Q: Which surface of the target does this antibody cover?

A: The target is the molybdopterin synthase sulfur carrier subunit from unclassified Candidatus Rokubacteria. The antibody's variable domains cover an arginine-bearing helix, the loop after it and part of a neighbouring helix. All structures and binding outcomes here are computed predictions, not laboratory measurements.

Q: Here is the target: MEIGLHATLRRAAGRPAVTVDTPPGSTVGDALRALVAKHPALGPAVFDPAGALVGHVAVVLDGRDIRHGDGLDTPITDAQHLDVFPPVGGGSGG

And here is the starting antibody: VH: QVQLQESGAELMKPGASVKLSCKTSGYTFTDLYIEWLKQRPGHGLEWVGEIYPGNGETKYNEKFKGRATFTADTSSNMAYMQLSSLTTEDSAIYYCARIDVRTYGNFGYWGQGTSVTVSS VL: DIVMTQSPSSLSVSAGEKVTLSCKSSQSLYYSSFGKDLLAWYQQKPGQAPKLLIYGASTRYSGVPDRFTGSGSGTDFTLTISSVQAEDLAVYYCQNYYSDVFTFGAGTKLELK

Predicted complex (target, then binder):
Amino acid sequence: MEIGLHATLRRAAGRPAVTVDTPPGSTVGDALRALVAKHPALGPAVFDPAGALVGHVAVVLDGRDIRHGDGLDTPITDAQHLDVFPPVGGGSGG
Amino acid sequence: QVQLQESGAELMKPGASVKLSCKTSGYTFTDLYIEWLKQRPGHGLEWVGEIYPGNGETKYNEKFKGRATFTADTSSNMAYMQLSSLTTEDSAIYYCARIDVRTYGNFGYWGQGTSVTVSS
Amino acid sequence: DIVMTQSPSSLSVSAGEKVTLSCKSSQSLYYSSFGKDLLAWYQQKPGQAPKLLIYGASTRYSGVPDRFTGSGSGTDFTLTISSVQAEDLAVYYCQNYYSDVFTFGAGTKLELK
Repeated sequence: MEIGLHATLRRAAGRPAVTVDTPPGSTVGDALRALVAKHPALGPAVFDPAGALVGHVAVVLDGRDIRHGDGLDTPITDAQHLDVFPPVGGGSGG
Repeated sequence: QVQLQESGAELMKPGASVKLSCKTSGYTFTDLYIEWLKQRPGHGLEWVGEIYPGNGETKYNEKFKGRATFTADTSSNMAYMQLSSLTTEDSAIYYCARIDVRTYGNFGYWGQGTSVTVSS
Repeated sequence: DIVMTQSPSSLSVSAGEKVTLSCKSSQSLYYSSFGKDLLAWYQQKPGQAPKLLIYGASTRYSGVPDRFTGSGSGTDFTLTISSVQAEDLAVYYCQNYYSDVFTFGAGTKLELK
């Protein structure tokens, strides 16, 4: 599965996209954990310390934001494309 | 070991074009951005732009857009920067650099630089 | 573009002295997604390419001696050399990597008396 990285995330990984292994039965959460395993610097941009998705990141599966569905539990296939967007304009102070 | 080897010094006339090269080794060329930088005496360092050799995507600093062109040859692990319509303000040292992913996208690896001198 | 302002422009010190270099950015470099200020410091010795010293405002790059310390946050950053060595003769640049357009300060030239 290919995961597109946007804005400063692409430079933190040194590339515009990362390919991860997604065995049958994988979820969005599994794909993002594989991404972070390959690129640990992305960890804080994707997951909070409890392992949940951070509130200000957008994760889009084939054009649909996963927060409008099953979130990290959303099933995936290798044919799909995932995109990760950090917040526009910099982070919140609070 | 990661190495970036740049082409030799260039003596150019105003209005000409120059093509600078950056040969990479010690990593998979298509995996990571190559960055281009300019350093003029008294003006410090300027980012010219970047290319991702894996798909050819480029991004340019607006100051150089339309005059700078990046290409990559994946068969030879060579990145290129062409600079057109040269003026004496283009006299500088030009670096290629590679991002180190451990640094959130900073330039951990640098070529030795190519001097370009533009004079009539 | 984010403007990076360094001071002083040059500095002359004796070996073993502590030096402090200032860098100010025209806007905050704090990137909440990484929990870091995206500010770097580079050292450039005469006739050499720049070398990365500090990233994330305060993290030393691999192989950088511990006499180099980065500090500060938001818009105000400092590079400190706790005991200057002869080999530290160089120009020091700060760099923004918060924005898509990387920008550098004009540099601080460190000279030894």

How are residues named?

A: H: marks the heavy chain and L: the light, each numbered sequentially. Residues without a prefix are the target's. Each trial is compared with the parent sequence, the best design so far.

Q: The first mutation is L:tyrosine 31 to phenylalanine. What happens?

A: L:Tyr31, in the first light-chain loop, rests against Thr8 and hydrogen-bonds to it. The mutation is predicted to boost binding and enters the parent sequence. L:Phe31 gives up the bond but touches Leu9 and Pro86 as well as Thr8, suggesting that this greasy patch prefers a ring without a hydroxyl.

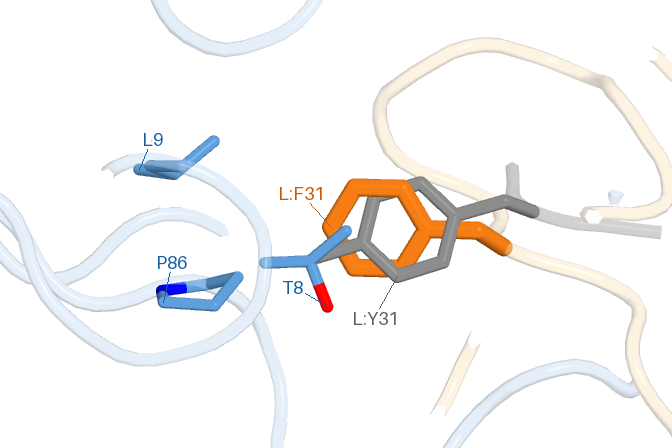
L:Tyrosine 31 to phenylalanine near Thr8, Leu9 and Pro86, with the old side chain gray, the new one orange and target residues blue. Here and below, any dashes link polar atoms that lie close in one sampled model; the discussion ignores those that don't recur across predictions.

Q: What about H:tyrosine 33 to lysine, H:tyrosine 52 to arginine, H:glycine 105 to asparagine and L:phenylalanine 34 to tyrosine?

A: H:Tyr33 and H:Tyr52 hydrogen-bond to Arg10 and Arg15 respectively, H:Gly105 grazes Arg11 and Ala12, and L:Phe34 lies against Leu9, Ala12, Leu42 and Ala45. Together, the mutations are predicted to diminish binding sharply. No reliable complex emerges, perhaps because new positive charges face arginines.

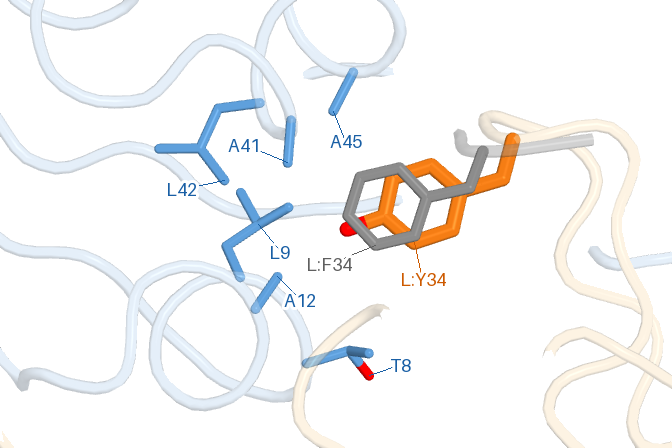
L:Phenylalanine 34 to tyrosine, overlaid on the earlier pose near Leu9, Ala12, Leu42 and Ala45.

Q: And H:glycine 105 to leucine, L:leucine 38 to alanine and L:tyrosine 98 to leucine?

A: All three make only glancing contact: H:Gly105 with Arg11 and Ala12, L:Leu38 with Thr8, and L:Tyr98 with Thr8 and Gly89. This trial is predicted to diminish binding. H:Leu105 presses against Thr8, Arg11 and Ala12, and L:Leu98 reaches Gly90, but L:Phe31 loses its patch, possibly displaced by the added bulk.

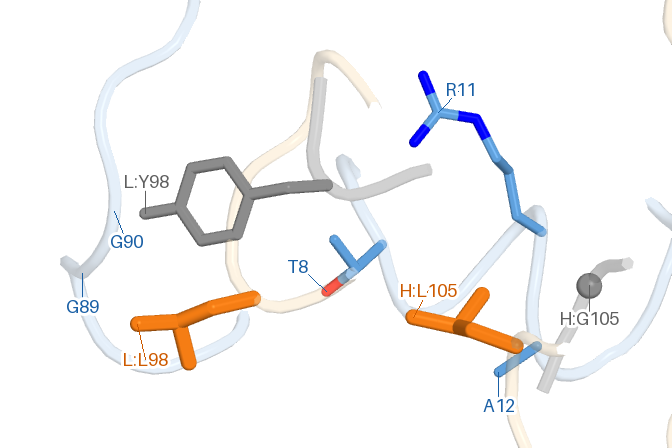
H:Glycine 105 to leucine and L:tyrosine 98 to leucine near Thr8, Arg11, Ala12 and Gly90.

Q: Suppose we take H:tyrosine 104 to isoleucine, H:glycine 105 to leucine, L:phenylalanine 31 to tyrosine and L:serine 33 to asparagine?

A: H:Tyr104 touches Ala41, H:Gly105 skims the first helix, L:Phe31 covers its patch, and L:Ser33 shares a backbone hydrogen bond with Ala45. The set is predicted to diminish binding greatly. Without a dependable structure, the cause stays unclear.

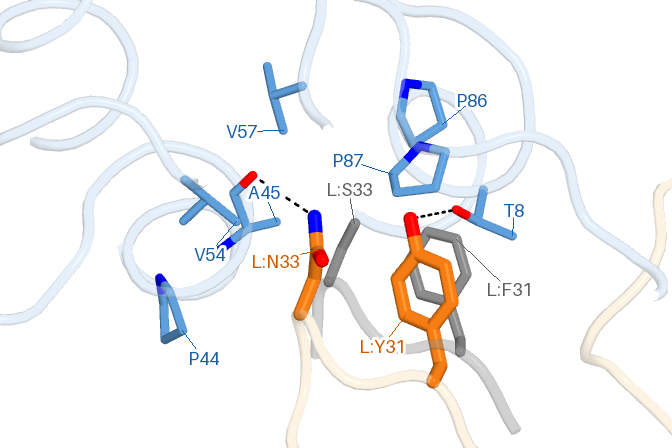
L:Phenylalanine 31 to tyrosine and L:serine 33 to asparagine near Thr8, Ala45 and Pro86.

Q: How do H:tyrosine 33 to arginine, H:lysine 59 to serine, L:tyrosine 30 to serine and L:phenylalanine 31 to isoleucine fare?

A: H:Tyr33 binds Arg10 and lines Gly14 through Pro16, H:Lys59 sits near Arg10, L:Tyr30 touches Gly94, and L:Phe31 meets Thr8, Leu9 and Pro86. They are predicted to diminish binding steeply. The antibody shifts, L:Ile31 touches only Pro87, and H:Glu50 loses its salt bridge to Arg10, although H:Glu57 gains one. H:Arg33 bonds to the target's backbone but lies near Arg11, which probably repels it.

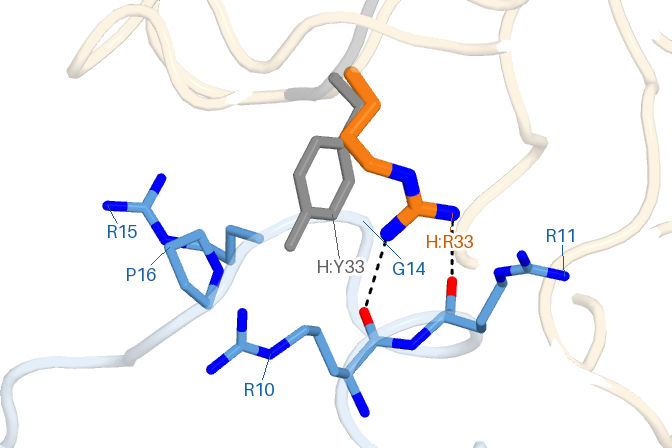
H:Tyrosine 33 to arginine near Arg10, Arg11 and Gly14.

Q: What does L:serine 33 to proline do?

A: L:Ser33 sits against Ala45, bonded backbone to backbone. The mutation is predicted to leave binding essentially unchanged, so the parent sequence stands. Proline keeps that bond and adds His56, Val57 and Pro87, contacts that apparently bring little net benefit.

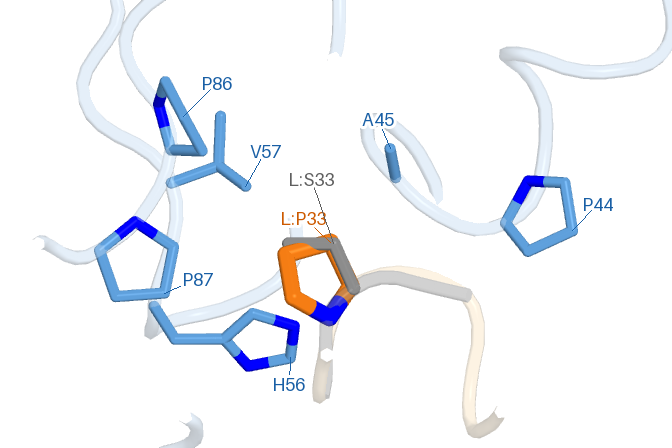
L:Serine 33 to proline near Ala45, His56, Val57 and Pro87.

Q: And H:leucine 32 to phenylalanine, H:isoleucine 99 to aspartate, H:valine 101 to proline and L:phenylalanine 31 to tyrosine?

A: H:Leu32 touches Gly14, H:Ile99 brushes Arg11, H:Val101 meets Ala13, and L:Phe31 occupies its patch. This combination is predicted to diminish binding severely. Its placement is uncertain, so contacts cannot explain why.

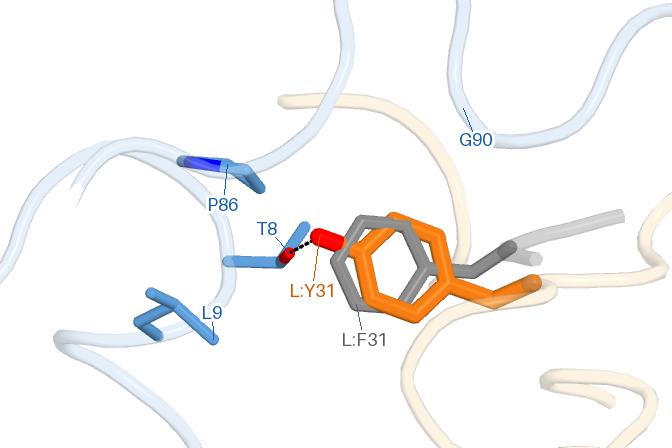
L:Phenylalanine 31 to tyrosine near Thr8, Leu9 and Pro86.

Q: What follows from H:leucine 32 to valine, H:valine 101 to threonine, H:asparagine 106 to alanine and L:tyrosine 98 to leucine?

A: H:Leu32 and H:Val101 touch Gly14 and Ala13 respectively, H:Asn106 has no stable contact, and L:Tyr98 grazes Thr8 and Gly89. The four are predicted to boost binding, and all join the parent sequence. H:Val32 and H:Thr101 keep the old contacts, L:Leu98 gains a backbone hydrogen bond to Thr8, and H:Ile99 settles against Gly14. Smaller side chains may allow a closer fit, but none can be credited alone.

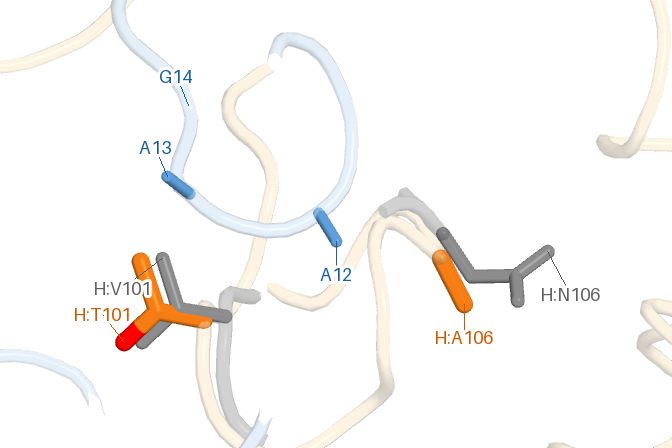
H:Valine 101 to threonine and H:asparagine 106 to alanine near Ala12, Ala13 and Gly14.

Q: How about H:aspartate 31 to serine, H:tyrosine 104 to aspartate, L:serine 33 to leucine and L:leucine 38 to tryptophan?

A: H:Asp31 forms a salt bridge with Arg15, H:Tyr104 touches Ala41, L:Ser33 binds Ala45, and L:Leu38 skims Thr8. Jointly they are predicted to diminish binding heavily. No trustworthy arrangement results; the missing charge pair and extra light-chain bulk are plausible causes.

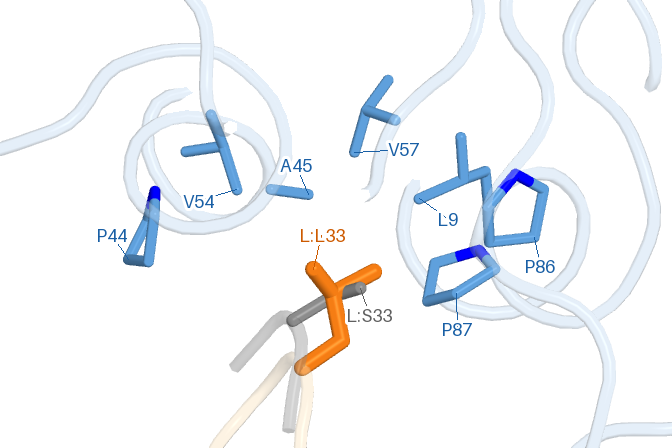
L:Serine 33 to leucine near Leu9, Ala45, Val57 and Pro87.

Q: What of H:tyrosine 52 to isoleucine, H:lysine 59 to glutamine, H:isoleucine 99 to leucine and L:serine 33 to methionine?

A: H:Tyr52 bonds to Arg15 and covers Pro16, H:Lys59 neighbours Arg10 and Arg11, H:Ile99 touches Gly14, and L:Ser33 binds Ala45. The trial is predicted to diminish binding by a wide margin. H:Leu99 turns to Arg11, and L:Met33 reaches Leu9, Val57 and Pro86. Both H:Ile52 and L:Met33 lose their predecessors' hydrogen bonds, which may outweigh removing the lysine's repulsion.

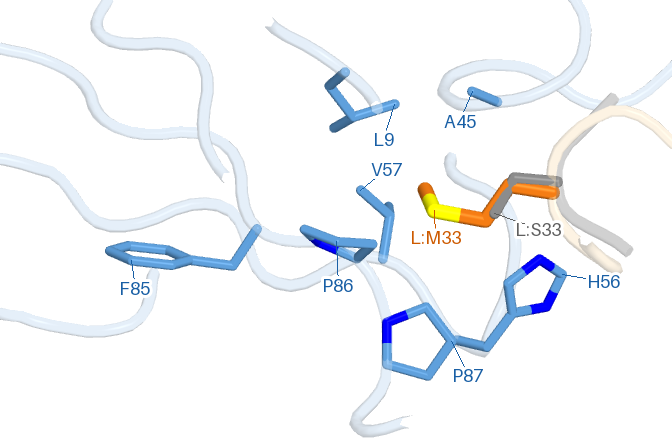
L:Serine 33 to methionine near Leu9, Ala45, Val57 and Pro86.

Q: And H:isoleucine 99 to alanine, H:threonine 103 to serine, H:tyrosine 104 to histidine and L:phenylalanine 31 to tyrosine?

A: H:Ile99 meets Gly14, H:Thr103 has no lasting contact, H:Tyr104 meets Ala41, and L:Phe31 touches Thr8, Leu9, Pro86 and Gly90. These mutations are predicted to diminish binding strongly. The modelled complex is too uncertain to show why.

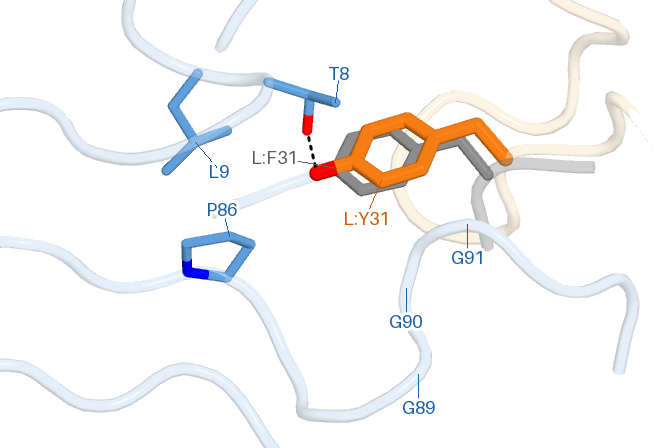
L:Phenylalanine 31 to tyrosine near Thr8, Leu9, Pro86 and Gly90.

Q: What does L:phenylalanine 31 to tyrosine do alone?

A: Starting from those same L:Phe31 contacts, restoring the hydroxyl is predicted to diminish binding. L:Tyr31 touches Thr8 and Gly91 but leaves Leu9 and Pro86, and L:Leu98 loses its bond to Thr8. As in the first trial, the patch seems to prefer a nonpolar ring.

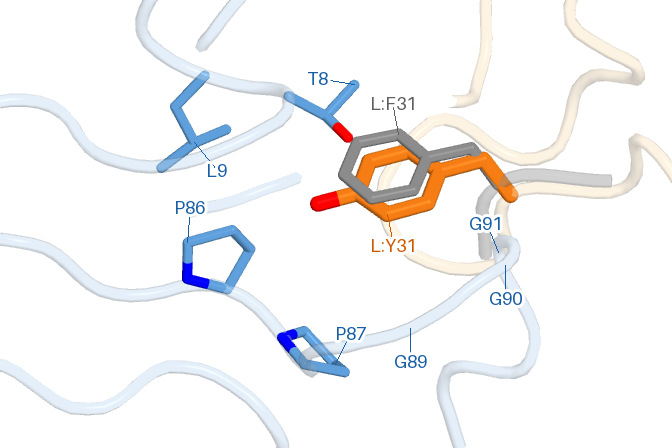
L:Phenylalanine 31 to tyrosine near Thr8, Leu9, Pro86 and Gly91.

Q: What about H:aspartate 31 to glutamine, H:asparagine 55 to phenylalanine and H:isoleucine 99 to histidine?

A: H:Asp31 holds Arg15 by a salt bridge and a backbone hydrogen bond, H:Asn55 brushes Pro16, and H:Ile99 touches Gly14. The trio is predicted to diminish binding substantially. H:Gln31 merely touches Arg15, H:Phe55 rests on Pro16, H:His99 faces Arg11, and H:Val32 leaves Gly14. A looser hold on this loop is a likely reason.

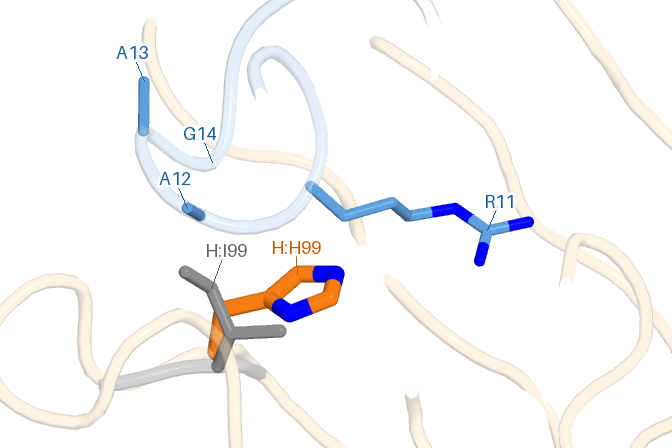
H:Isoleucine 99 to histidine near Arg11 and Gly14.

Q: And H:tyrosine 104 to leucine?

A: H:Tyr104, in the third heavy-chain loop, lies against Ala41. Leucine is predicted to make little difference to binding and is not kept. It preserves that contact, though H:Thr101 leaves Ala13, so an aromatic ring appears unnecessary here.

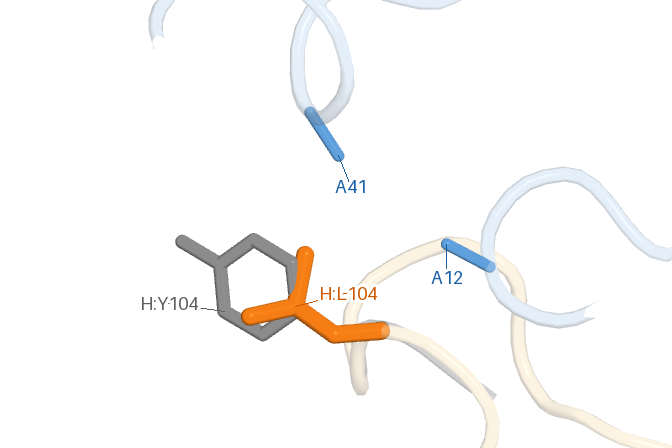
H:Tyrosine 104 to leucine near Ala12 and Ala41.

Q: What comes of L:leucine 98 to asparagine?

A: L:Leu98 makes a backbone hydrogen bond with Thr8. Predicted binding holds about level, and the parent sequence keeps leucine. Asparagine also bonds to Thr8, suggesting that this site tolerates either a polar or a greasy side chain.

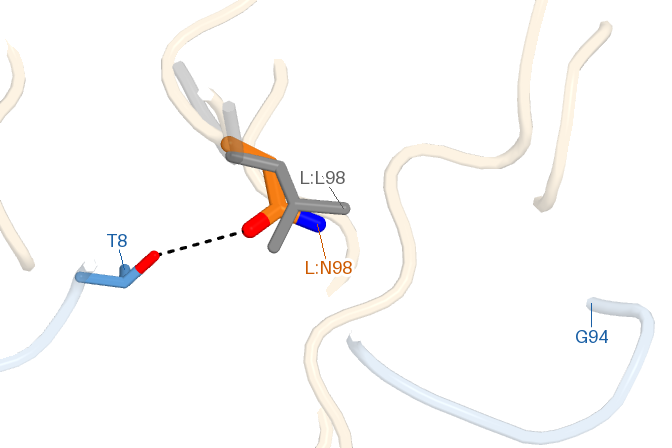
L:Leucine 98 to asparagine near Thr8 and Gly94.

Q: How does L:serine 33 to phenylalanine fare?

A: L:Ser33 has its backbone bond to Ala45. This single mutation is predicted to diminish binding markedly. The ring reaches Leu9, Val57, Pro86 and Pro87, but the bond disappears and L:Phe34 loses Leu9. As with methionine, bulk seems to push the backbones apart, which compact proline avoids.

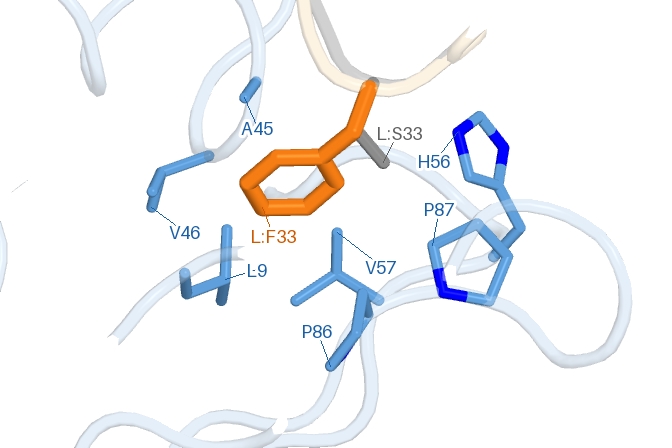
L:Serine 33 to phenylalanine near Leu9, Ala45, Val57 and Pro86.

Q: And H:isoleucine 99 to valine, H:phenylalanine 107 to leucine and L:serine 33 to glycine?

A: H:Ile99 touches Gly14, H:Phe107 makes no consistent contact, and L:Ser33 binds Ala45. The three are predicted to boost binding and pass into the parent sequence. L:Gly33 keeps the backbone bond and L:Phe31 gains Pro87, while H:Val99 only grazes Arg11 and Gly14 and L:Leu98 loses its bond to Thr8. Trimming may let the light-chain loop settle, though no mutation is isolated.

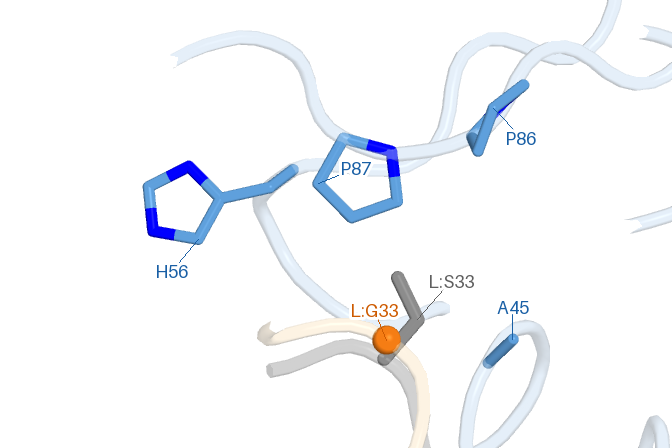
L:Serine 33 to glycine near Ala45, His56, Pro86 and Pro87.

Q: What about H:aspartate 31 to asparagine, L:serine 99 to aspartate and L:phenylalanine 102 to asparagine?

A: H:Asp31 pairs with Arg15, while L:Ser99 makes a backbone hydrogen bond with Arg11 and L:Phe102 lies against that same arginine. The set is predicted to diminish binding. H:Asn31 loses the salt bridge, and both new light-chain residues only brush Arg11. The added negative charge apparently cannot replace those interactions.

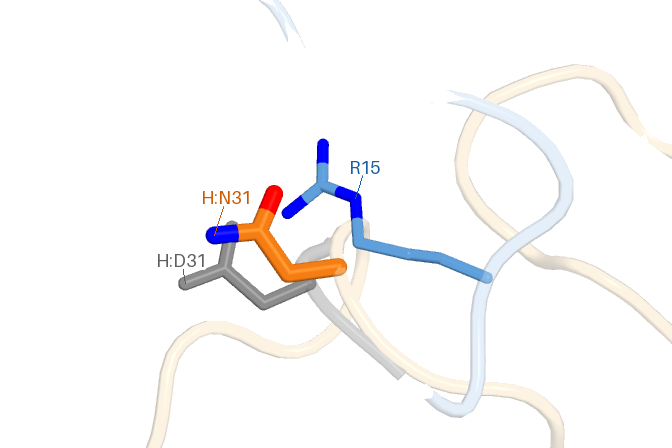
H:Aspartate 31 to asparagine beside Arg15.

Q: Which design comes out best overall?

A: The parent sequence carrying H:Val32, H:Val99, H:Thr101, H:Ala106, H:Leu107, L:Phe31, L:Gly33 and L:Leu98 has a confidently modelled interface and is predicted to bind far better than the start.

Its sequence is: VH: QVQLQESGAELMKPGASVKLSCKTSGYTFTDVYIEWLKQRPGHGLEWVGEIYPGNGETKYNEKFKGRATFTADTSSNMAYMQLSSLTTEDSAIYYCARVDTRTYGALGYWGQGTSVTVSS VL: DIVMTQSPSSLSVSAGEKVTLSCKSSQSLYFSGFGKDLLAWYQQKPGQAPKLLIYGASTRYSGVPDRFTGSGSGTDFTLTISSVQAEDLAVYYCQNYLSDVFTFGAGTKLELK

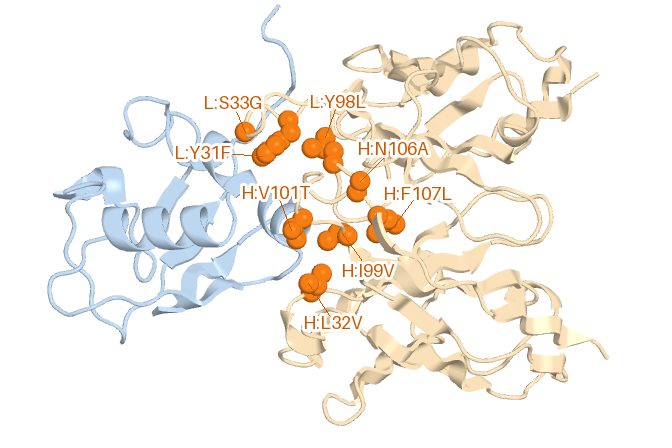
The whole final complex, with the target pale blue, the binder pale orange and side chains that differ from the start as orange spheres.

Q: What does this target want from a binder?

A: The predictions favor acids and tyrosines around its arginines: H:Asp31 and H:Tyr52 at Arg15, H:Tyr33 at Arg10 and the following loop, and H:Glu50 and L:Asp100 at Arg10 and Arg11, with L:Ser99 and L:Phe102 also holding Arg11. That evidence comes from contacts and combined mutations.

Single mutations give firmer guidance, favoring phenylalanine at L:31 against Leu9 and Pro86, and a compact residue at L:33 that preserves the backbone bond to Ala45. L:Phe34 covers the adjoining nonpolar surface, while H:104 accepts tyrosine or leucine and L:98 accepts leucine or asparagine.

The predictions disfavor a hydroxyl on the L:31 ring and bulk at L:33. More tentatively, they argue against new positive charges facing the arginines and against giving up the salt bridge to Arg15.